# Designing an antibody against a DUF982 protein

The antibody covers a patch of a DUF982 domain-containing protein from Rhizobiaceae made of a strand, the loop leading into it, the side of a helix and a stretch near the C-terminus. This surface mixes charged and hydrophobic side chains with exposed backbone.

Target sequence: MAEIRKWARPISFVSPLTGDYRTIESASDAIAVLRGAGWPVQAGKQLREARKICVEVIDGKRPPAEARRAFIAAAVEAHVFVKEK

Starting antibody Fv: VH: QVQLVQSGAEVKKPGASVKVSCKASGYTFTDYIMHWVRQAPGQGLEWMGRINPENGDTKYAPRLQDRVTMTRDTSTSTVYMELSSLRSEDTAVYYCARSFNGIFDYWGQGTTVTVSS VL: DVVMTQSPLSLPVTLGQPASISCKSSQSLLYSDGKNYLNWFQQRPGQSPRRLIYWASKRASGVPDRFSGSGSGTDFTLKISRVEAEDVGVYYCMQTVQAPLTFGQGTRLEIK

Structure prediction before any mutation:
Amino acid sequence: MAEIRKWARPISFVSPLTGDYRTIESASDAIAVLRGAGWPVQAGKQLREARKICVEVIDGKRPPAEARRAFIAAAVEAHVFVKEK
Amino acid sequence: QVQLVQSGAEVKKPGASVKVSCKASGYTFTDYIMHWVRQAPGQGLEWMGRINPENGDTKYAPRLQDRVTMTRDTSTSTVYMELSSLRSEDTAVYYCARSFNGIFDYWGQGTTVTVSS
Amino acid sequence: DVVMTQSPLSLPVTLGQPASISCKSSQSLLYSDGKNYLNWFQQRPGQSPRRLIYWASKRASGVPDRFSGSGSGTDFTLKISRVEAEDVGVYYCMQTVQAPLTFGQGTRLEIK
């Protein structure tokens, strides 16, 4: 199992299920969210790309920051508010 | 230190409206979600809804959706909850409470609203 | 809606003895991030609720270590290892996994 590398700056998104923030800090966290039943968009270009990039980061094929950026793009596509703190 | 200070007690007649305020201090107001929770005399707690002070977005309990409005004023770090068409069953203590990551960490002191004819 | 059920609703306890409060949810509170979104609060008479436990088992800052939370999924427990007079009050569990957010009915802890 590859070591999970955390992003230097976590991000928080507003969960459609509760209206409260959820904090994520790795490609592993991100892929779990993007595949979860609560993600509001079932099919979208940014969603598909983000899932692919997260897997490639987990596999060590891409830098961790690419998953972070891809998650933000998927969230914008899905109208999910994101705070970068 | 973090404080949530609410407006004073209200006595209202059925059919009126009430607006309760909650002033936040000791933290960055727009970084946390604010909730309203009420408690009827001798009863448990009921979640009414929440507002995100960052952008004013709201989510309300379905049971109250037609009667509740939440707003905020970022210049005074204050959230407001307005409940309209008051009934005697709305007699309760109304609390604001803040959250992040599903953690409720600070509560206001509570505001008693009494609805009587 | 996620229904939260506490037992017992009334809990008389002898000073210095342990206390245990059960909270069961009608749906799993375990989210895909591995956390259970279950909070415990204490409410003393005439006061606002006070935070005790978050994410089912994490003790909030300033909470004595005689309080502990455990459980996962649908079954959760709050334990007080040695009850003190200051522990009198009503204890609530609350789920924050989905809206509407919902509370247990409360458990009144009394010294017998």
């Amino acid at each position: 199992m590859a070591e999970i590398r955390k992003w230097a700056r976590p991000i928080s998104f507003v969960s459609p299920l509760t209206g409260d923030y959820r904090t994520i800090e790795s490609a592993s966290d991100a892929i779990a969210v993007l595949r979860g039943a609560g993600w509001p968009v079932q099919a979208g270009k940014q969603l598909r790309e983000a899932r692919k990039i997260c897997v490639e980061v987990i596999d060590g094929k891409r830098p961790p920051a690419e998953a972070r950026r891809a998650f933000i793009a998927a969230a914008v596509e899905a109208h999910v508010f994101v705070k970068e703190k | 230190q973090v404080q949530l200070v609410q407006s004073g007690a209200e006595v209202k007649k059925p059919g009126a409206s009430v607006k309760v305020s909650c002033k936040a201090s000791g933290y960055t107001f727009t970084d946390y979600i604010m909730h309203w929770v009420r408690q009827a005399p001798g009863q448990g707690l009921e979640w009414m809804g929440r507002i995100n002070p960052e952008n004013g977005d709201t989510k309300y309990a379905p049971r109250l959706q037609d009667r509740v409005t939440m707003t905020r004023d970022t210049s005074t770090s204050t959230v407001y909850m307005e409940l309209s068409s008051l009934r005697s069953e709305d007699t309760a203590v109304y609390y604001c409470a803040r959250s992040f990551n599903g953690i409720f960490d600070y509560w206001g002191q509570g505001t008693t609203v009494t609805v009587s004819s | 809606d996620v229904v939260m059920t506490q037992s017992p609703l009334s809990l008389p306890v002898t000073l210095g003895q342990p206390a245990s409060i059960s909270c069961k949810s009608s749906q799993s509170l375990l989210y895909s991030d591995g956390k259970n979104y279950l909070n415990w609060f204490q409410q003393r008479p005439g006061q606002s609720p006070r935070r005790l436990i978050y994410w089912a088992s994490k003790r909030a800052s300033g909470v004595p270590d005689r309080f502990s939370g455990s459980g996962s999924g649908t079954d959760f427990t709050l334990k007080i290892s040695r009850v003190e007079a200051e522990d009198v009050g009503v204890y609530y569990c609350m789920q924050t996994v989905q809206a509407p957010l919902t509370f247990g009915q409360g458990t009144r802890l009394e010294i017998k």

Numbering runs sequentially along each chain, without an antibody numbering scheme. All structures, and every verdict on whether a swap helps, harms or preserves binding, are computed rather than measured. Each mutant is built on the best design so far, called the current lead.

1. For the heavy-chain T30Y + light-chain S32R mutant, predicted affinity declines sharply. The original threonine only grazes target Lys83, and the serine target Ala32. The mutant cannot be placed reliably on the target, so crowding by the larger side chains is only a guess. The starting design remains the current lead.

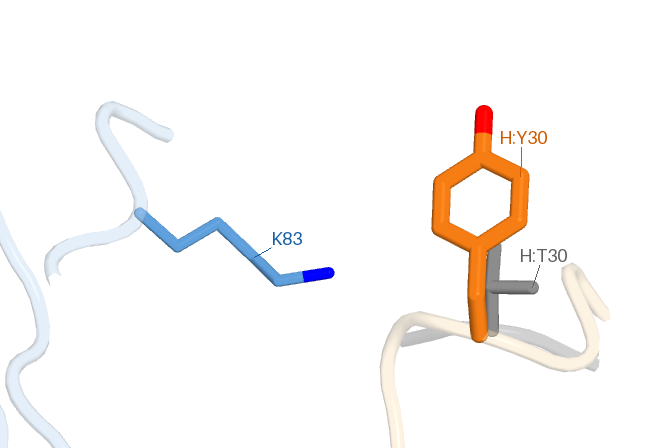
Heavy-chain T30Y is overlaid on the earlier pose near target Lys83, with the old side chain gray, the new one orange and the target blue. Throughout, dashed lines are the polar contacts of just the one model drawn; the text counts only contacts that most of the models share.

2. What heavy-chain T30W + R50L + S99K is predicted to do to binding is weaken it greatly. Heavy-chain Arg50 normally hydrogen-bonds to the backbone of target Gly19, and heavy-chain Ser99 to target Asp20. Leucine's side chain cannot hydrogen-bond and lysine may be too long, but no dependable pose emerges to confirm either idea.

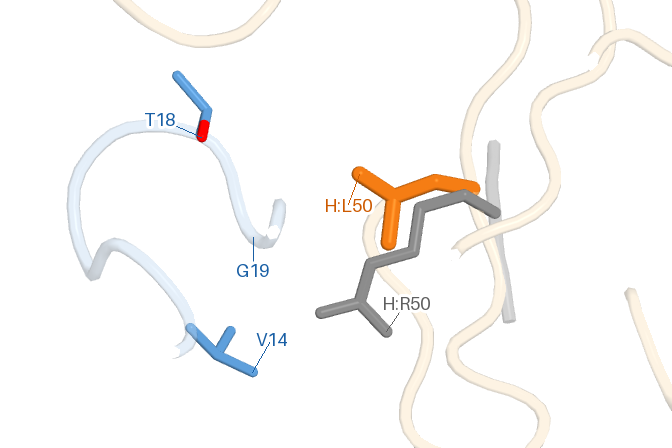
Heavy-chain R50L is shown with target Val14, Thr18 and Gly19.

3. For binding to the target, light-chain V97L is predicted to be highly detrimental. The valine only brushes target Leu17, Thr18 and Arg22, yet adding one carbon leaves the binding mode uncertain. These faint contacts do not explain so large a loss.

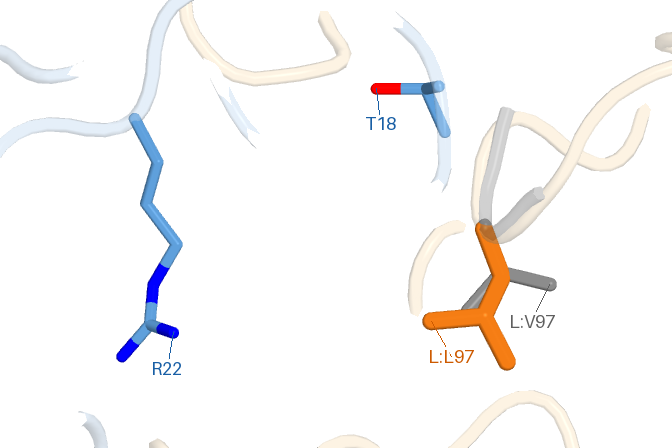
Light-chain V97L appears with target Thr18 and Arg22.

4. With light-chain T96Q, the binder is expected to be on par with the current lead. Glutamine keeps this position's backbone hydrogen bond to target Arg22 and adds a bond to target Asp20. The new bond may merely repay the cost of ordering and dehydrating a flexible polar side chain. The swap is not kept.

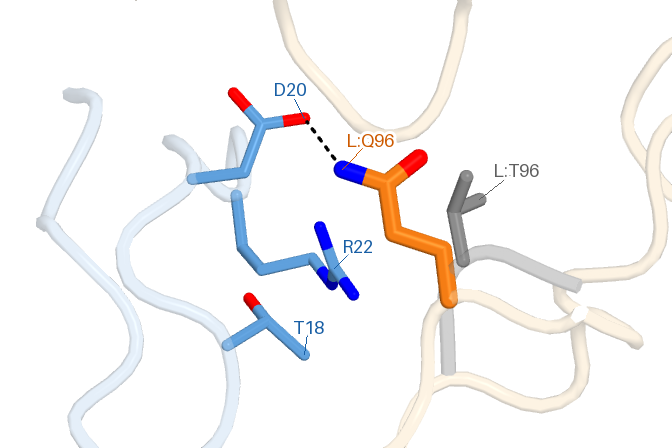
Light-chain T96Q is shown with target Thr18, Asp20 and Arg22.

5. The complex bearing heavy-chain G102Y + light-chain Y37F + light-chain T96V is predicted to be far looser. In the current lead, the glycine's backbone bonds to target Asp20, while both light-chain residues meet target Arg22. The mutant has no reliable pose. A ring may not fit where glycine sits, though no swap is tested alone.

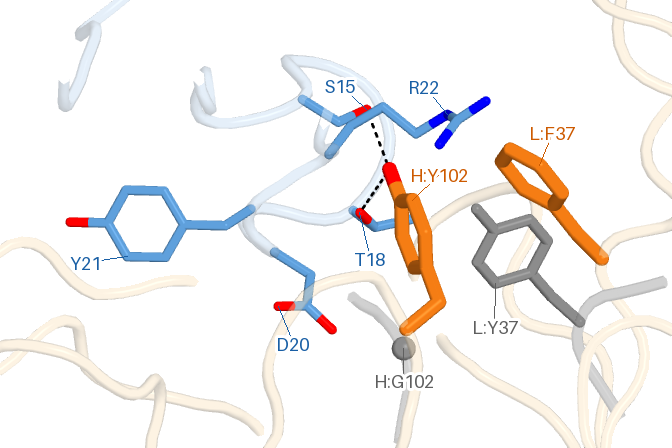
Heavy-chain G102Y and light-chain Y37F appear with target Asp20, Tyr21 and Arg22.

6. For the heavy-chain E54F mutant, predicted affinity improves. This CDR-H2 glutamate lies against target Phe81 and forms a salt bridge with target Lys83. Phenylalanine gives up the bridge but keeps the packing. An aromatic ring plausibly suits Phe81 better, and exposed salt bridges are often worth little because water competes for the charges. This mutant becomes the current lead.

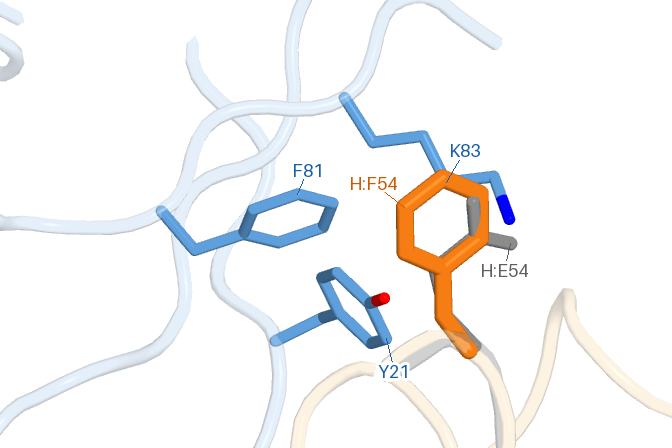
Heavy-chain E54F is shown with target Tyr21, Phe81 and Lys83.

7. The computed effect of light-chain Y37E + V97L is to strengthen binding. Glutamate replaces packing against target Arg22 with a salt bridge, while leucine, like valine, only skims target Leu17 and Thr18. Light-chain Ser32 also gains a bond to the backbone of target Ala32. V97L fares badly alone in the starting design, so its effect seems to depend on context. Both swaps are carried forward.

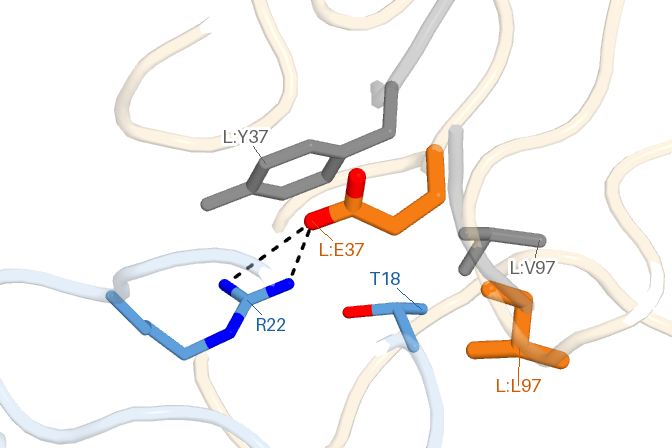
Light-chain Y37E + V97L appears with target Thr18 and Arg22.

8. For modelled binding, heavy-chain I33L + F100V + N101R is very harmful. All three original residues touch target Tyr21, and the asparagine, which pairs with it backbone to backbone, also bonds to target Thr23. No trustworthy pose results, perhaps because the fit around the central strand is disturbed.

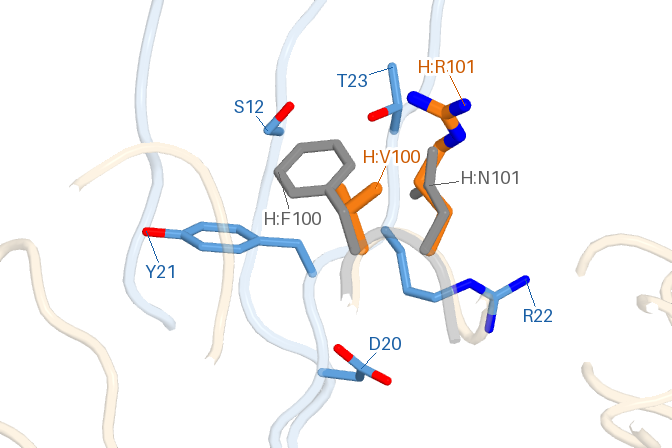
Heavy-chain F100V + N101R is shown with target Asp20 through Thr23.

9. Heavy-chain F100V + heavy-chain N101W + light-chain Y31V is expected to give a much poorer binder than the current lead. The swaps remove rings resting on target Tyr21 and Arg22, along with the asparagine that bonds to target Thr23. Those losses could account for the drop, but the mutant's placement is unresolved.

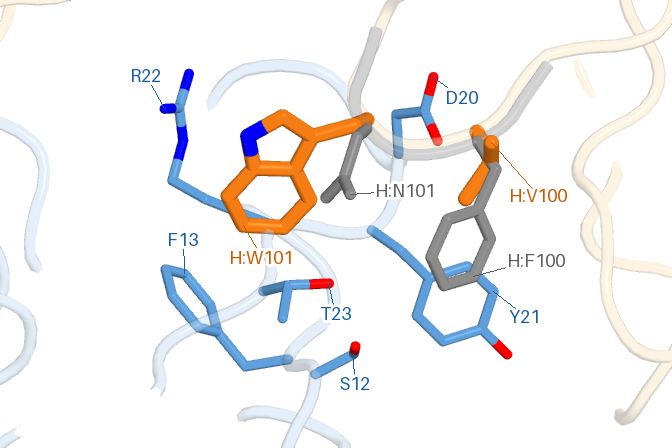
Heavy-chain F100V + N101W is overlaid on the earlier pose near target Asp20 through Thr23.

10. The complex bearing heavy-chain F100K + light-chain E37Y + light-chain A99P is predicted to be tighter. Lysine lies against target Tyr21 as phenylalanine does, presumably using its hydrocarbon stem. The restored tyrosine trades the salt bridge to target Arg22 for a hydrogen bond and contacts target Thr18. Proline, which lacks a backbone NH, loses alanine's bond to target Leu17 but also rests on Thr18. Light-chain Tyr31 now meets target Leu17 and Gly36. Broader packing may explain the gain, and all three swaps enter the current lead.

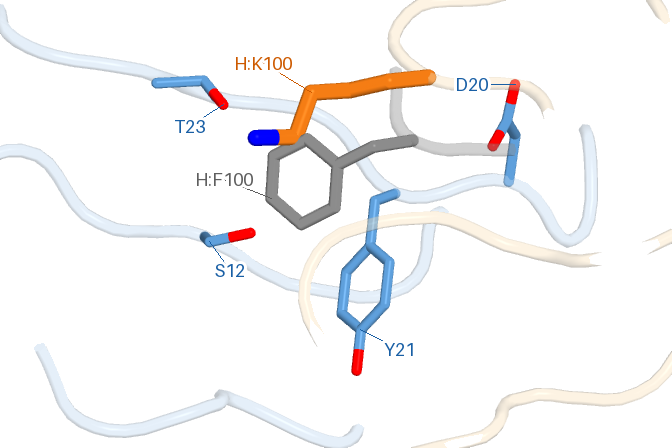
Heavy-chain F100K appears with target Ser12, Asp20, Tyr21 and Thr23.

11. For heavy-chain D31G + heavy-chain R50H + light-chain Y31R, computed affinity falls steeply. The aspartate normally pairs with target Lys83, the arginine bonds to target Gly19, and the tyrosine covers target Leu17 and Gly36. With all three replaced and no credible pose, the loss cannot be assigned to any one swap.

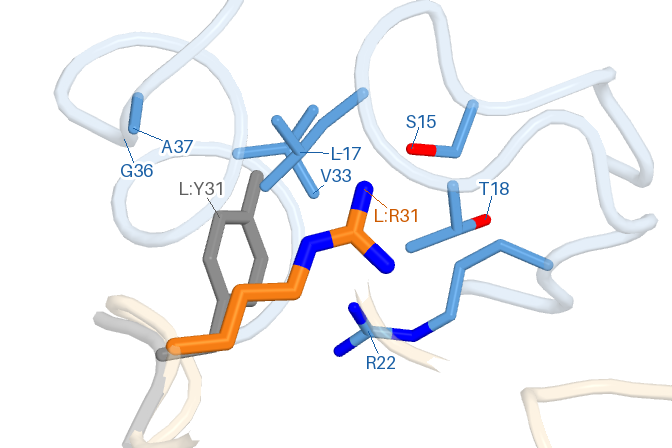
Light-chain Y31R is overlaid on the earlier pose near target Leu17, Arg22 and Gly36.

12. What heavy-chain N52V + N101Q does to predicted binding is weaken it severely. Heavy-chain Asn52 bonds to and leans on target Tyr21, whereas valine contacts target Val14 instead. Glutamine preserves the backbone pairing with Tyr21 and adds a backbone bond to target Asp20, but loses the bond to target Thr23. The short asparagine side chains seem better matched to this strand.

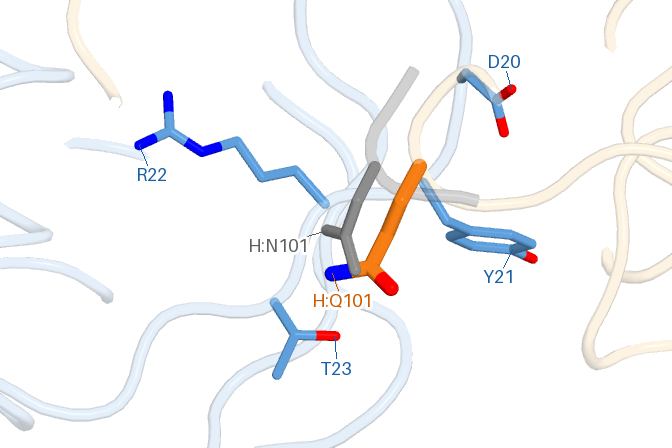
Heavy-chain N101Q is shown with target Asp20 through Thr23.

13. For binding, heavy-chain D31M + heavy-chain K100L + light-chain K35W is computed to be strongly detrimental. Methionine touches target Lys83 without aspartate's salt bridge, while leucine still lies against target Tyr21. Tryptophan removes a positive charge near target Arg22 but finds no lasting contact, and light-chain Tyr37 loses its bond to that arginine. The lost polar contacts may outweigh any relief from repulsion.

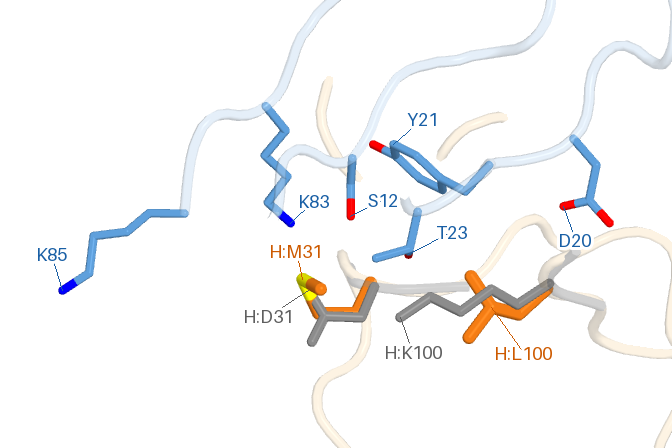
Heavy-chain D31M + K100L appears with target Asp20, Tyr21, Lys83 and Lys85.

14. With heavy-chain F54D + light-chain S32V + light-chain D33Y, the binder is predicted to be far poorer. The new aspartate forms a salt bridge with target Lys83, at the price of the ring beside target Phe81. Valine loses serine's bond to target Ala32. Tyrosine contacts target Asp29 and Ala32 but forfeits a salt bridge to target Arg22. The result fits a preference for phenylalanine at heavy-chain position 54, though the light-chain losses may matter too.

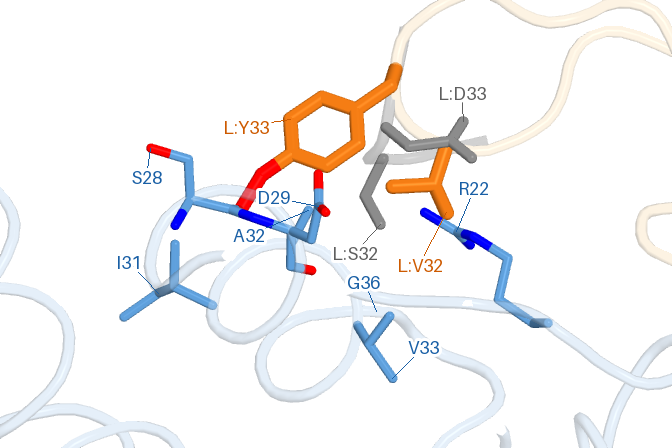
Light-chain S32V + D33Y is shown with target Arg22, Asp29 and Ala32.

15. The modelled complex bearing heavy-chain G102A + light-chain Y31R + light-chain S32D is much looser. Alanine keeps the backbone bond to target Asp20. Arginine gives up tyrosine's packing on target Leu17 and Gly36 and brings a like charge near target Arg22. Aspartate pairs with Arg22 but drops the bond to target Ala32. Lost packing and repulsion probably outweigh the new salt bridge.

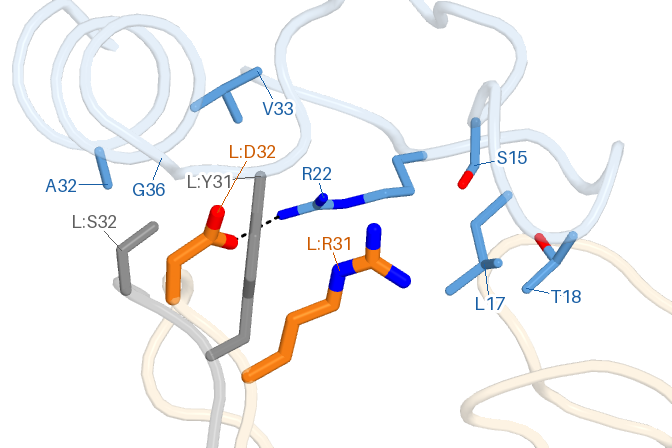
Light-chain Y31R + S32D appears with target Leu17, Arg22, Ala32 and Gly36.

16. The expected effect of heavy-chain F54W + N101K is to weaken binding drastically. Tryptophan enlarges the ring beside target Phe81 and Lys83, and lysine replaces the asparagine bonded to target Tyr21 and Thr23. Either could spoil the fit, but the complex is too uncertain to say which.

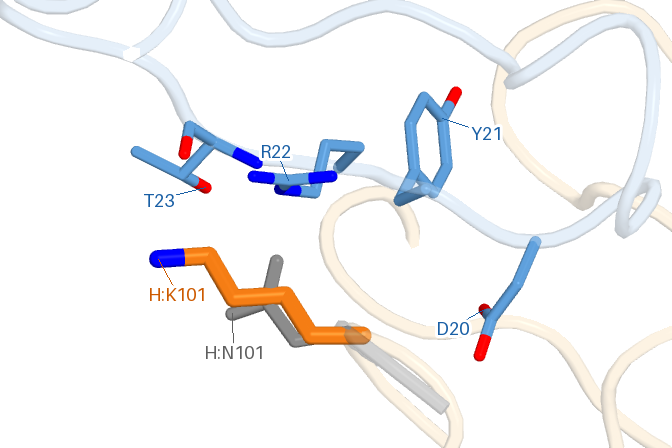
Heavy-chain N101K is overlaid on the earlier pose near target Asp20 through Thr23.

17. For heavy-chain T30V + light-chain Y37E + light-chain P99T, predicted affinity drops a long way. Heavy-chain position 30 stays peripheral. Glutamate regains the salt bridge to target Arg22 but leaves target Thr18, and the new threonine adds hydrogen bonds to target Leu17. Meanwhile, heavy-chain Lys100 no longer rests on target Tyr21, nor light-chain Tyr31 on Leu17. The polar gains apparently fail to replace this packing, and the current lead stands.

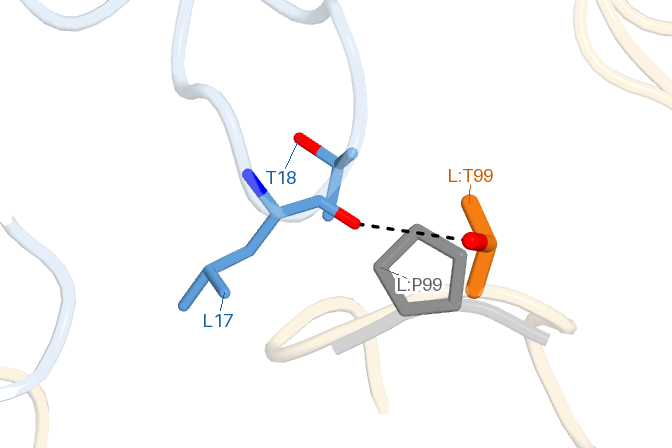
Light-chain P99T is shown with target Leu17 and Thr18.

The best design overall is mutant 10, which carries heavy-chain E54F + F100K and light-chain V97L + A99P, with light-chain Tyr37 restored. Its interface is modelled with confidence, and it is predicted to bind far better than the starting antibody.

Final sequence: VH: QVQLVQSGAEVKKPGASVKVSCKASGYTFTDYIMHWVRQAPGQGLEWMGRINPFNGDTKYAPRLQDRVTMTRDTSTSTVYMELSSLRSEDTAVYYCARSKNGIFDYWGQGTTVTVSS VL: DVVMTQSPLSLPVTLGQPASISCKSSQSLLYSDGKNYLNWFQQRPGQSPRRLIYWASKRASGVPDRFSGSGSGTDFTLKISRVEAEDVGVYYCMQTLQPPLTFGQGTRLEIK

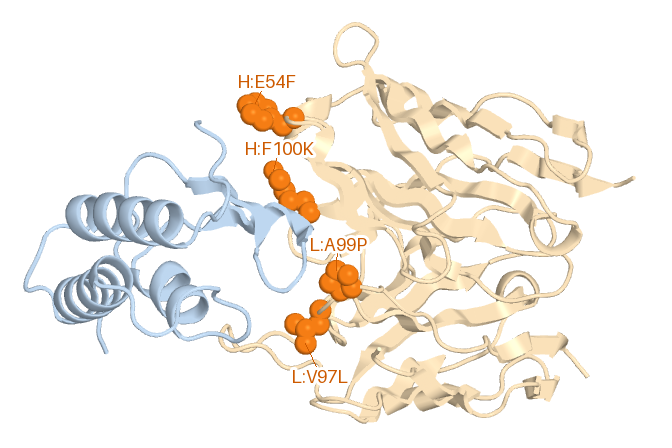
The final complex shows the target in pale blue and the binder in pale orange, with side chains that differ from the start as orange spheres.

The predictions favor a binder that follows the target strand from Gly19 to Thr23 closely. Heavy-chain Arg50, Asn52, Ser99, Asn101 and Gly102 supply the hydrogen bonds, while heavy-chain Ile33 and Lys100 offer packing surface to target Tyr21. Near the target's C-terminus, they favor an acidic heavy-chain Asp31 for Lys83 and an aromatic heavy-chain Phe54 for Phe81, the only gain traced to a single swap.

The favored light chain covers target Leu17 and Thr18 with its aromatic and nonpolar Tyr31, Tyr37, Leu97 and Pro99. Light-chain Asp33 and Tyr37 give target Arg22 polar partners, and the small light-chain Ser32 bonds to target Ala32.

The predictions argue against larger residues at heavy-chain positions 101 and 102, removing the ring at light-chain position 31, and trading packing for extra salt bridges. These cautions rest mostly on combined swaps, so they are less certain for any one position.